# Designing an antibody Fv against a DUF6318 protein

A tyrosine set in a helix, with phenylalanines nearby, is the most distinctive residue of this site, which also takes in strands and acidic loops. The target is a DUF6318 domain-containing protein from Actinomycetota, possibly a single domain of it.

Target sequence: MTETPWPTAVVSAPPSPSPTPTVTPEEELLAQTPENARGEDFASATQFSRFFFAMYPDLFASDGDTQLFEYLTGENCGFCENAVASVAETRELDAYSVGGDVTFPDVLARGGLQDDGYWYVADRFQAAATETFGPDGELLDAALAYSGEVRFRLEYLDDHWRVDEIDLEFDDA

Starting Fv: VH: QVQLKQSDAELVKPGASVKISCKASGYIPIFNSIHWVKQKPEQGLDWIGYIQLMPGVTKYNEKFKDKVTLTADKSSSTASMHLNSLTSEDSAVYFCKRGVLPSRYWGQGTTLTVSS VL: DILMTQSHKFMSTSVGDRVSITCKASQDVTKSLAWYQQKPGRSPKVLIYSASRRHTGVPDRFTGSGSGTDFTLTISNVQSEDLTDYFCQQLDNDTITFGVGTKLELK

The two are predicted to dock like this:
């Protein structure tokens, strides 16, 4: 079946049958987020920030990709830009990472909605050690376990969260 | 377009201290190590140690532990190597490099000359 | 520490020849070995990683082989710009050891 276009390149006749419902690429991406991270409240903001930060090591996995991570970030997130650039470099080498699992030892994060209209989440985290391998399983790089506090500035847009900025403070040295 | 840019050559007197810097541009290697390597004229490469820019964890080759201190400033993506109590044996070219293998990202080298 | 031994500090060759530079590790490093080229006054340039994989933009005349303890960099059809220094490098978890280097000279 073909349609006819409007008068410039084309004008189409009215479409005949109702189209089959489709899921947009954006809807498919957002469906990957946890259900308890989708509300406009601090509990959901906390769950979203934890999901987002824990996604970081997965970006570097052999089957990882950055689509959801990039979709969930705004223009001002330097951490996010550097993460995507680091993944691209890893892919240039046909490399992948293992480890880096993030956990959140505190039951509750700190923060809330502020007068500037942004939601702030401050949370303590732990991240496991990471190893980066070439395609034949040879070691290319290693990074030690670390911990600290991650701080998010979030905005709630159209029924989902977006990361505007991330700041990190690390424990000890 | 990743680059590692090292500070300029240094001419210093014996007994002084010096700081050699290595600035990453094009990305911040948050979870990558910056390694430091020493090369004396007509000699091979000696691995000095590394620092992870995040969280500033260091590891040193034993032979450099008392000579070298590595630091990092994550906000400027800069790693620094501090050499103390300089002698003529410290005269060399010093390189920073990203990670362990396979890195095409080396700094241009910083020549240190220790002379009276 | 793992010692990396390059048995020849100097090797003579001619343009158009085939030359092999060797590197021996004091213990098994599997394929965690790289080869570097260094021209005078320049920083090292990676040629080979994972023992046998050419890095981006490295000419086909450079080939790496070996695993475990014995490694070889072979340069076929030697060009004049290849007459310089070559180093092997190994990684042991989070430490690095280099070979002393082999200088390739005109015969």
């Amino acid at each position: 079946m073909t349609e006819t276009p409007w008068p410039t390149a084309v004008v189409s006749a009215p479409p005949s049958p109702s189209p089959t419902p489709t899921v947009t690429p954006e809807e498919e991406l957002l469906a990957q987020t946890p259900e308890n991270a989708r509300g406009e409240d601090f509990a959901s903001a906390t769950q979203f920030s934890r999901f987002f930060f824990a996604m970081y090591p997965d970006l570097f996995a052999s089957d990882g990709d950055t689509q959801l991570f990039e979709y969930l970030t705004g223009e001002n997130c330097g951490f996010c830009e550097n993460a995507v650039a680091s993944v691209a470099e890893t892919r240039e080498l046909d490399a992948y990472s293992v480890g880096g699992d993030v956990t959140f030892p505190d039951v509750l994060a700190r923060g809330g909605l502020q007068d500037d209209g942004y939601w702030y989440v401050a949370d303590r985290f732990q991240a496991a050690a990471t190893e980066t391998f070439g395609p034949d399983g040879e070691l290319l790089d290693a990074a030690l376990a670390y911990s600290g506090e991650v701080r998010f500035r979030l905005e709630y847009l159209d029924d989902h969260w977006r990361v505007d900025e991330i700041d990190l403070e690390f424990d000890d040295a | 377009q990743v680059q590692l840019k090292q500070s300029d050559a240094e001419l210093v007197k014996p007994g002084a201290s010096v700081k050699i810097s290595c600035k990453a541009s094009g990305y911040i290697p948050i979870f990558n190590s910056i390694h430091w390597v020493k090369q004396k004229p007509e000699q091979g490469l000696d691995w000095i140690g590394y620092i992870q820019l995040m969280p500033g964890v260091t590891k040193y080759n034993e032979k450099f532990k008392d000579k070298v201190t590595l630091t990092a400033d994550k906000s400027s993506s800069t790693a620094s190597m501090h050499l103390n109590s300089l002698t003529s044996e410290d005269s060399a070219v010093y390189f920073c490099k990203r990670g362990v293998l396979p890195s095409r990202y080396w700094g241009q080298g910083t020549t240190l000359t220790v002379s009276s | 520490d793992i010692l990396m031994t390059q048995s020849h500090k100097f090797m003579s060759t001619s343009v158009g020849d085939r030359v092999s530079i060797t590197c021996k590790a004091s213990q098994d490093v599997t394929k965690s070995l790289a080869w570097y080229q260094q021209k005078p006054g320049r920083s090292p340039k990676v040629l080979i990683y994972s023992a046998s994989r050419r890095h981006t933009g490295v000419p086909d005349r450079f080939t790496g082989s070996g695993s475990g303890t014995d490694f070889t960099l072979t340069i076929s059809n030697v060009q004049s710009e290849d007459l310089t220094d070559y180093f092997c490098q190994q990684l042991d978890n989070d430490t690095i050891t280099f070979g002393v280097g082999t200088k390739l000279e005109l015969k």

Every structure and outcome here is a computed prediction, and none comes from an experiment. Binder residues carry H: or L: for the heavy or light chain, numbered sequentially along each, and target residues have no prefix. Each variant is compared with the parent sequence, the best design up to that point. The starting Fv has no reliable pose, so its residues have no assignable contacts.

## L:Y49→G and L:S50→T

This variant removes a framework aromatic ring and adds a methyl group to the adjacent CDR-L2 serine. It is predicted to bind worse. Its placement remains uncertain, so contacts offer no explanation.

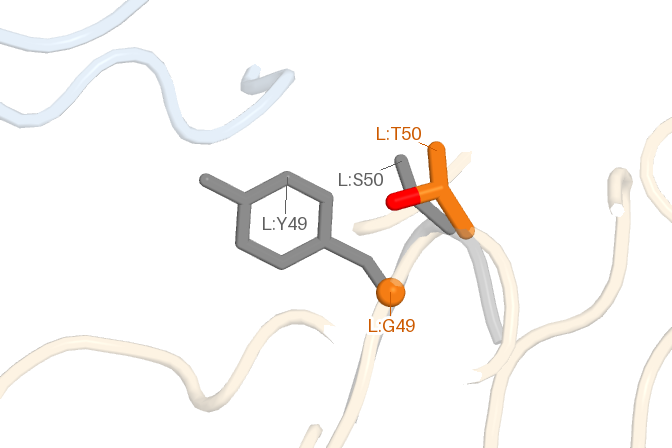
L:Y49→G and L:S50→T, with old side chains gray, new ones orange and the old binder laid onto the new pose; no target residue (blue in close-ups) is near enough to draw. The close-ups each come from a single predicted structure, whose polar contacts are dashed; the text follows the consensus of the predictions, so the two can differ.

## L:S50→D and L:R53→K

CDR-L2 gains an acid and exchanges one basic side chain for another. Predicted binding is weaker, again without a dependable pose. Extra negative charge may suit an acidic target poorly, though that is only an inference.

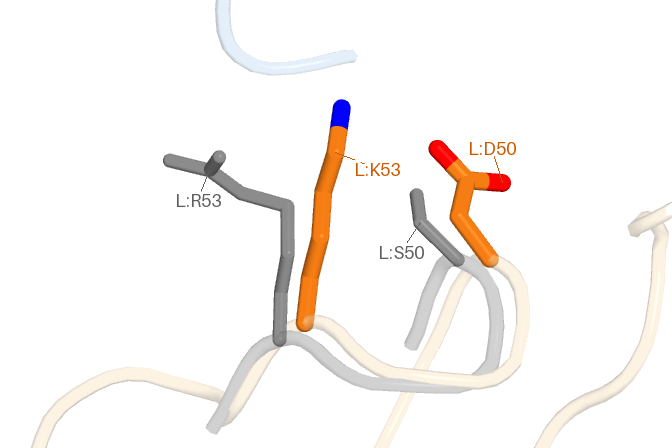
L:S50→D and L:R53→K, with the old binder laid onto the new pose and no target residue near enough to draw.

## H:I30→V and H:R98→K

Both replacements are conservative, shortening a CDR-H1 hydrophobe and keeping a positive charge in CDR-H3. The variant ranks about level with the parent sequence and is not kept. The pose stays unresolved.

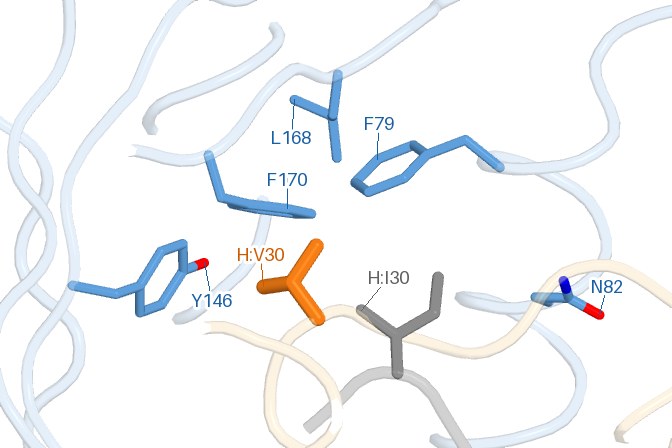
H:I30→V with target F79, N82, Y146, L168 and F170.

## H:S33→A and L:Y49→K

A CDR-H1 serine loses its hydroxyl, and the light-chain framework tyrosine becomes a flexible cation. The pair is predicted to diminish binding, with no trustworthy pose to show why. Both variants lacking L:Y49 fare worse, but each carries a second change.

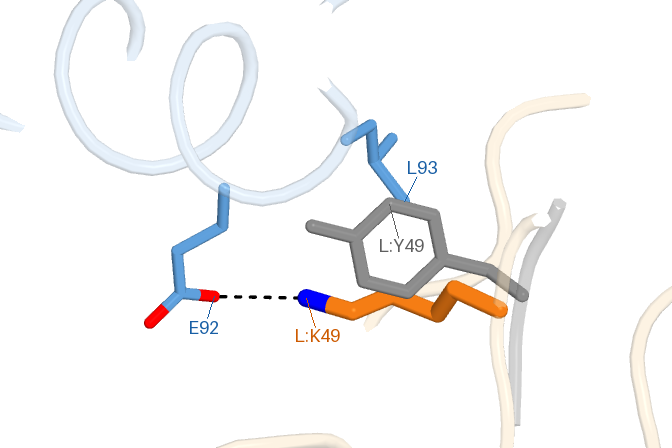
L:Y49→K with target E92 and L93, the old binder laid onto the new pose.

## H:Y27→E and L:L91→E

Glutamates replace a CDR-H1 aromatic and a CDR-L3 leucine. This variant ranks worse and finds no settled position. Trading hydrophobic surface for negative charge is a plausible cost against such an acidic protein.

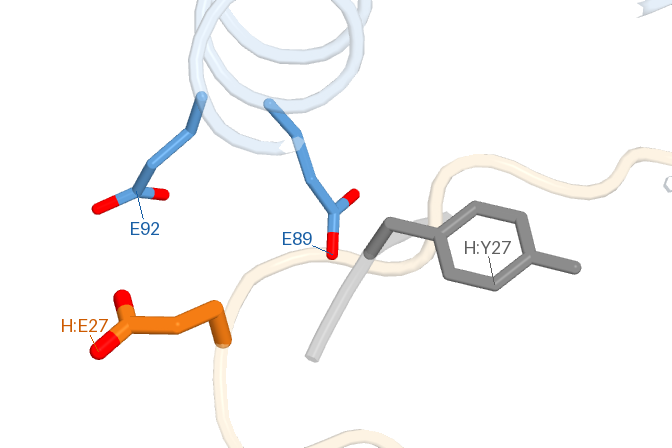
H:Y27→E with target E89 and E92, the old binder laid onto the new pose.

## H:I28→G and H:R104→L

CDR-H1 loses a branched side chain and CDR-H3 loses a charge. Predicted binding is essentially unchanged, and the parent sequence stays. H:G28 only grazes Y56, while H:L104 makes no lasting contact.

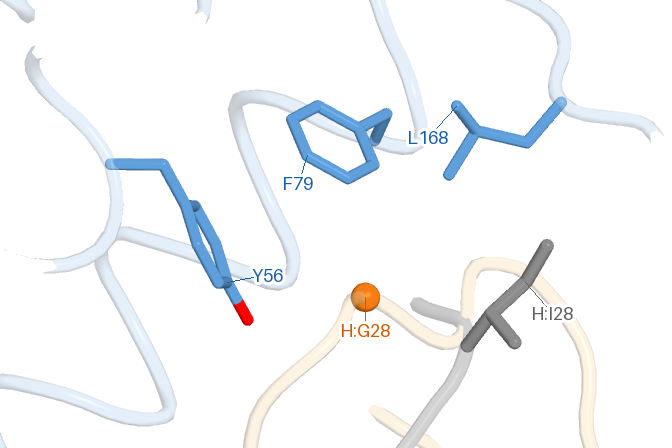
H:I28→G with target Y56, F79 and L168, the old binder laid onto the new pose.

## H:S33→M and L:S50→E

Two serines grow, one into a hydrophobe in CDR-H1 and one into an acid in CDR-L2. The combination is predicted to weaken binding, and no convincing pose emerges. All three attempts at L:S50 so far accompany a decline, though none isolates it.

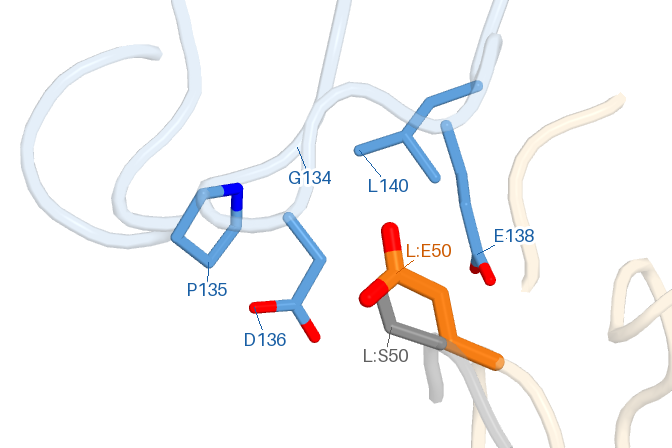
L:S50→E with target G134, P135, D136, E138 and L140.

## H:P29→D and L:D92→T

A rigid CDR-H1 proline becomes aspartate, while a CDR-L3 aspartate becomes neutral. Neither old residue has a defined contact. The variant is predicted to bind far better and becomes the parent sequence.

The Fv now has a defined pose, in which H:D29 hydrogen-bonds to Y56 and packs against Y56 and S86. L:T92 has no persistent partner. A short carboxylate suits these hydroxyl-bearing helical residues, and losing proline may let the loop settle. The contacts point toward H:D29, but removing the light-chain charge could also contribute.

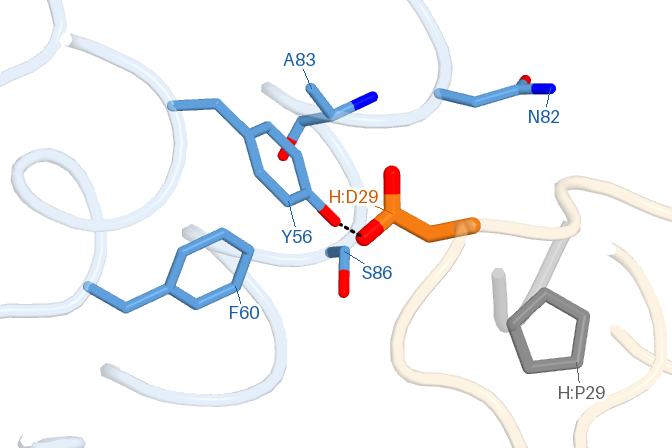
H:P29→D with target Y56, F60, N82, A83 and S86.

## H:Y27→V and L:S50→I

H:Y27 lies along the helix at N82, A85, S86 and E89, and hydrogen-bonds to E89. L:S50 touches and hydrogen-bonds to E138. With both made aliphatic, predicted binding is weaker.

H:V27 reaches only N82 and A85, and L:I50 rests on P135 and E138 without a hydrogen bond. H:D29 stops packing on Y56, and L:K31 loses its D136 salt bridge and its E138 contact. New hydrogen bonds from H:D29 to S86 and from the H:V100 backbone to D141 apparently do not compensate.

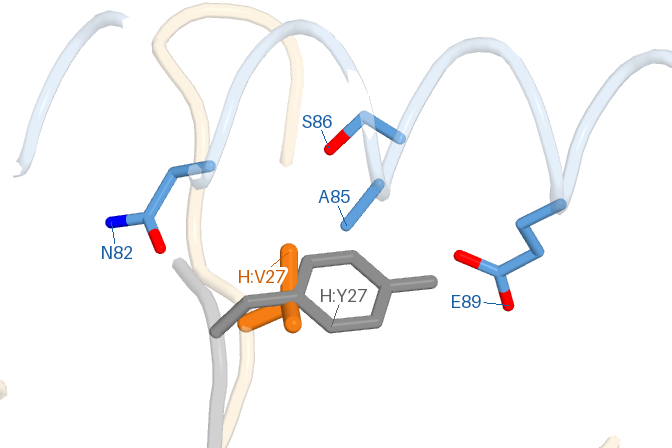
H:Y27→V with target N82, A85, S86 and E89.

## H:I28→Q and L:S32→H

The backbone of H:I28 hydrogen-bonds to N82, and L:S32 in CDR-L1 bonds to the backbone of L139. Their replacement is predicted to diminish binding sharply, and the defined pose is lost. Histidine may be too bulky where serine approaches the target's main chain, or glutamine may disturb CDR-H1. The two cannot be separated.

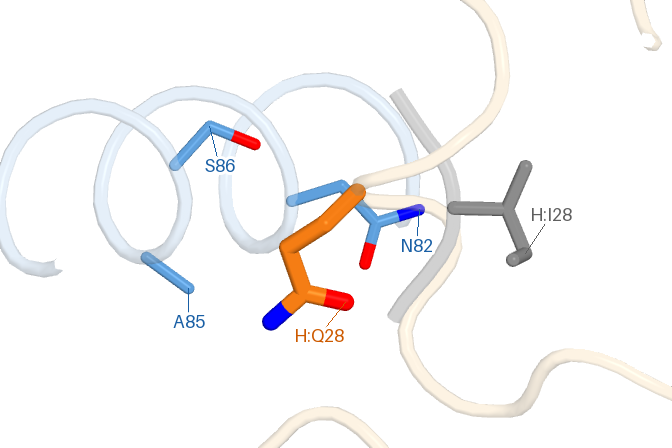
H:I28→Q with target N82, A85 and S86.

## H:Y27→A and H:I30→M

H:Y27 covers the helix from N82 to E89, while H:I30 sits among Y56, F79, Y146 and L168. The variant ranks far worse.

H:A27 merely brushes N82, A85 and S86. H:M30 extends to F53 and F170 and gains a backbone hydrogen bond to Y56. H:D29, however, loses both its bond and its packing with Y56, while bonding to S86. A wider hydrophobic reach does not rescue the design, perhaps because the loop shifts, as it may also do with valine at H:27.

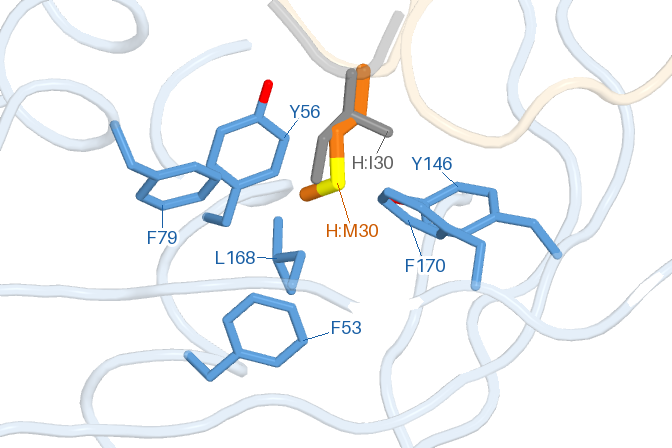
H:I30→M with target F53, Y56, F79, Y146, L168 and F170.

## H:F31→K and L:T30→S

H:F31 packs against Y56, F60 and T130, whereas L:T30 in CDR-L1 scarcely reaches E138. These replacements are predicted to strengthen binding, and both are carried forward.

H:K31 keeps the F60 contact and hydrogen-bonds to the strand residues S97 and T132. H:D29 adds packing on N82 and a bond to S86, while L:S30 has no regular contact. Lysine seems to suit this mixed surface, offering methylenes to the ring and an amine to the hydroxyls, although its effect is not isolated.

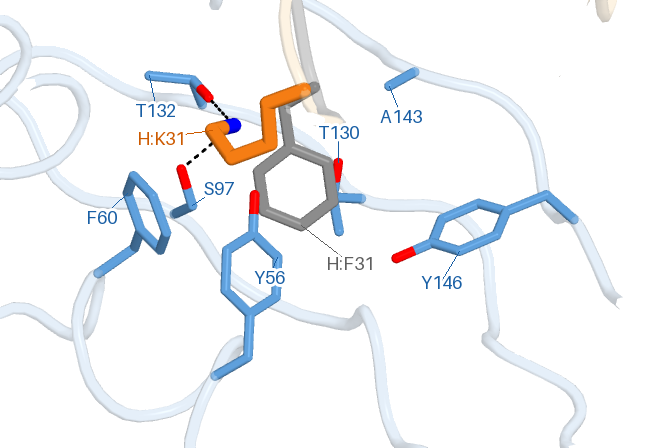
H:F31→K with target Y56, F60, S97, T130, T132, A143 and Y146.

## H:T58→K and H:V100→G

H:T58 in CDR-H2 lightly touches L144, and H:V100 in CDR-H3 packs on D141. Together the replacements are predicted to boost binding, giving a new parent sequence.

H:G100 makes a backbone hydrogen bond to D141, while H:K58 remains marginal at L144. H:V57 gains contact with A173 and H:K74 with F170, and L:L91 leaves L140. Glycine may ease the approach to D141, and lysine may complement the target's overall charge. Either could account for the gain.

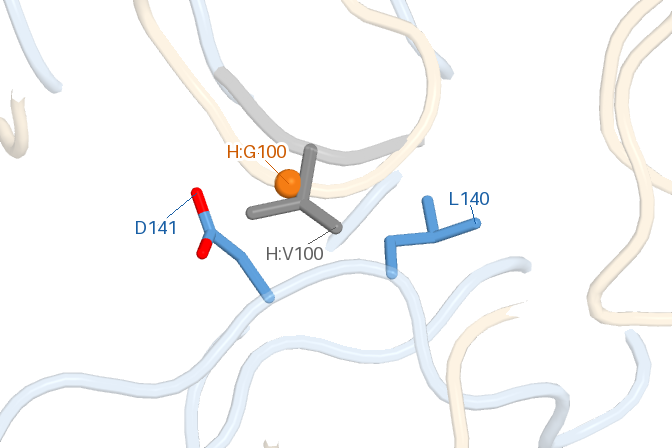
H:V100→G with target L140 and D141.

## H:G100→S and L:N93→R

H:G100 holds D141 through its backbone, and L:N93 in CDR-L3 just grazes L139. The variant is predicted to bind about as well and is not adopted.

H:S100 packs on D141 and hydrogen-bonds to it, L:R93 forms a salt bridge with E131, and L:L91 returns to L140. The added contacts bring no net benefit, possibly because an exposed salt bridge barely repays the loss of bound water.

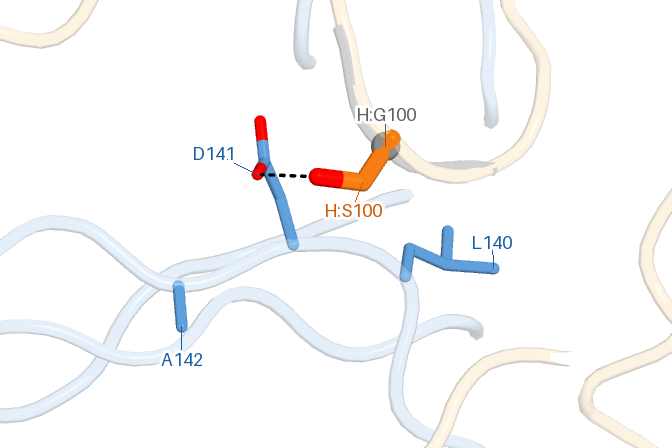
H:G100→S with target L140, D141 and A142.

## H:V57→T and H:L101→T

H:V57 in CDR-H2 rests on L144 and A173. H:L101 in CDR-H3 packs on L140, and their backbones share a hydrogen bond. Threonine at both positions leaves the ranking about the same, so the parent sequence stands.

All these contacts survive. Threonine is close to valine in shape, and a main-chain bond needs no particular side chain, which probably explains the tolerance.

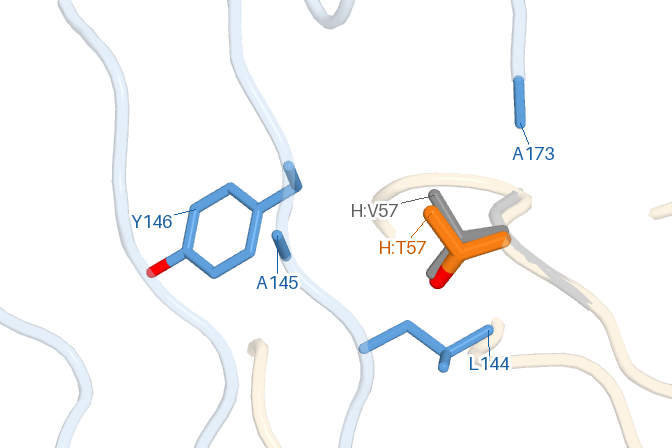
H:V57→T with target L144, A145, Y146 and A173.

## H:G100→L and H:Y105→L

H:G100 supplies the backbone bond to D141, while H:Y105, also in CDR-H3, has only a faint contact with E89. With two leucines, the Fv is predicted to bind worse.

H:L100 keeps the bond and adds packing on D141, and H:L105 stays peripheral. H:D29 gains a bond to the A83 backbone and L:L91 regains L140, but H:I30 slips off Y56. Since the D141 bond persists, it cannot alone explain glycine's apparent advantage. Hydrophobic bulk beside an aspartate may be unfavorable, or H:Y105 may support the loop.

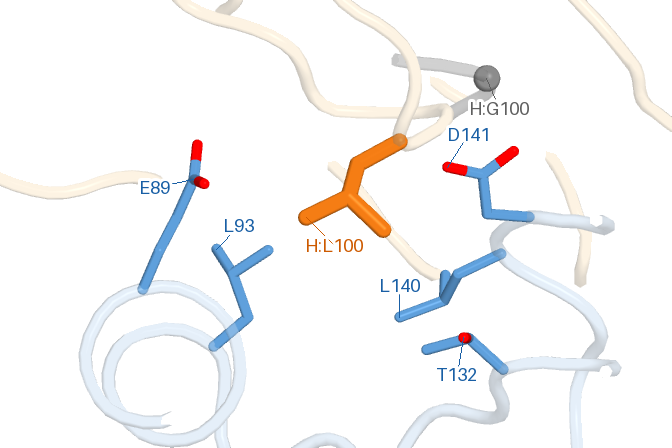
H:G100→L with target E89, L93, T132, L140 and D141.

## H:K31→F and H:P55→W

H:K31 lies on F60 and bonds to S97 and T132, and H:P55 in CDR-H2 packs against Y146 and F170. With aromatics at both positions, predicted binding is far weaker.

H:F31 recovers its earlier contacts with Y56 and T130 but cannot make lysine's hydrogen bonds. H:W55 spreads onto L144 and A145, and L:L91 again meets L140. Meanwhile H:D29 loses packing on Y56 and N82, and H:I30 loses L168. The reversion probably costs something, and tryptophan may also push CDR-H1 out of place.

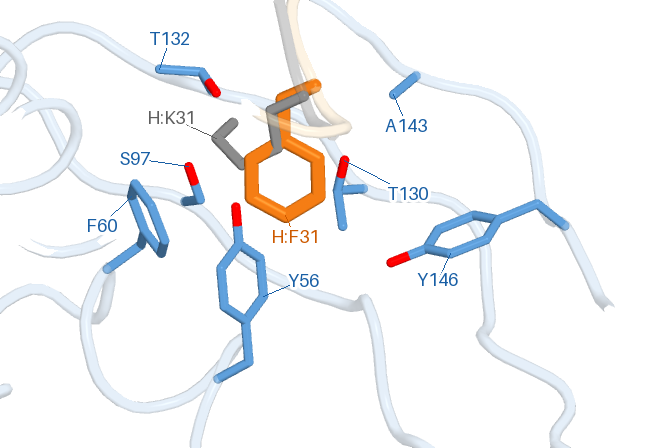
H:K31→F with target Y56, F60, S97, T130, T132, A143 and Y146.

## What the target asks of a binder

The best design carries H:P29→D, H:F31→K, H:T58→K, H:V100→G, L:T30→S and L:D92→T. It ranks far better than the start, and its interface is predicted with confidence.

Final Fv: VH: QVQLKQSDAELVKPGASVKISCKASGYIDIKNSIHWVKQKPEQGLDWIGYIQLMPGVKKYNEKFKDKVTLTADKSSSTASMHLNSLTSEDSAVYFCKRGGLPSRYWGQGTTLTVSS VL: DILMTQSHKFMSTSVGDRVSITCKASQDVSKSLAWYQQKPGRSPKVLIYSASRRHTGVPDRFTGSGSGTDFTLTISNVQSEDLTDYFCQQLTNDTITFGVGTKLELK

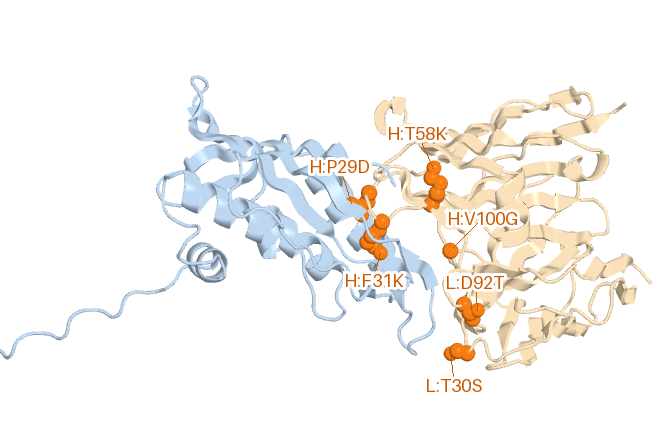
The final complex, with the target pale blue, the binder pale orange and side chains that differ from the start as orange spheres.

The predictions favor an interface anchored by CDR-H1 around Y56. They point to aspartate at H:29 for Y56 and S86, isoleucine at H:30 against Y56, F79, Y146, L168 and F170, and lysine at H:31 spanning F60, S97 and T132. Tyrosine is preferred at H:27, although in the final model it packs only on N82 and A85. Beside this anchor, H:M54, H:P55 and H:K74 cover F170.

Along the loop from L139 to D141, the models favor bonds involving the backbone, with glycine or serine at H:100, leucine or threonine at H:101, and serine at L:32. The acidic rim is met by salt bridges from H:R98 to E89, H:R104 to E92, L:K31 to D136 and L:R53 to D94. L:S50 offers a hydroxyl to E138, and L:Y49 packs on L93.

Because every replacement is tested in a pair, these preferences are inferences. The predictions argue against shrinking H:Y27, replacing L:Y49 or L:S50, and adding bulk at H:55, H:100 or L:32. Above all, they disfavor new contacts that come at the expense of the fit of H:D29 and H:I30 against Y56.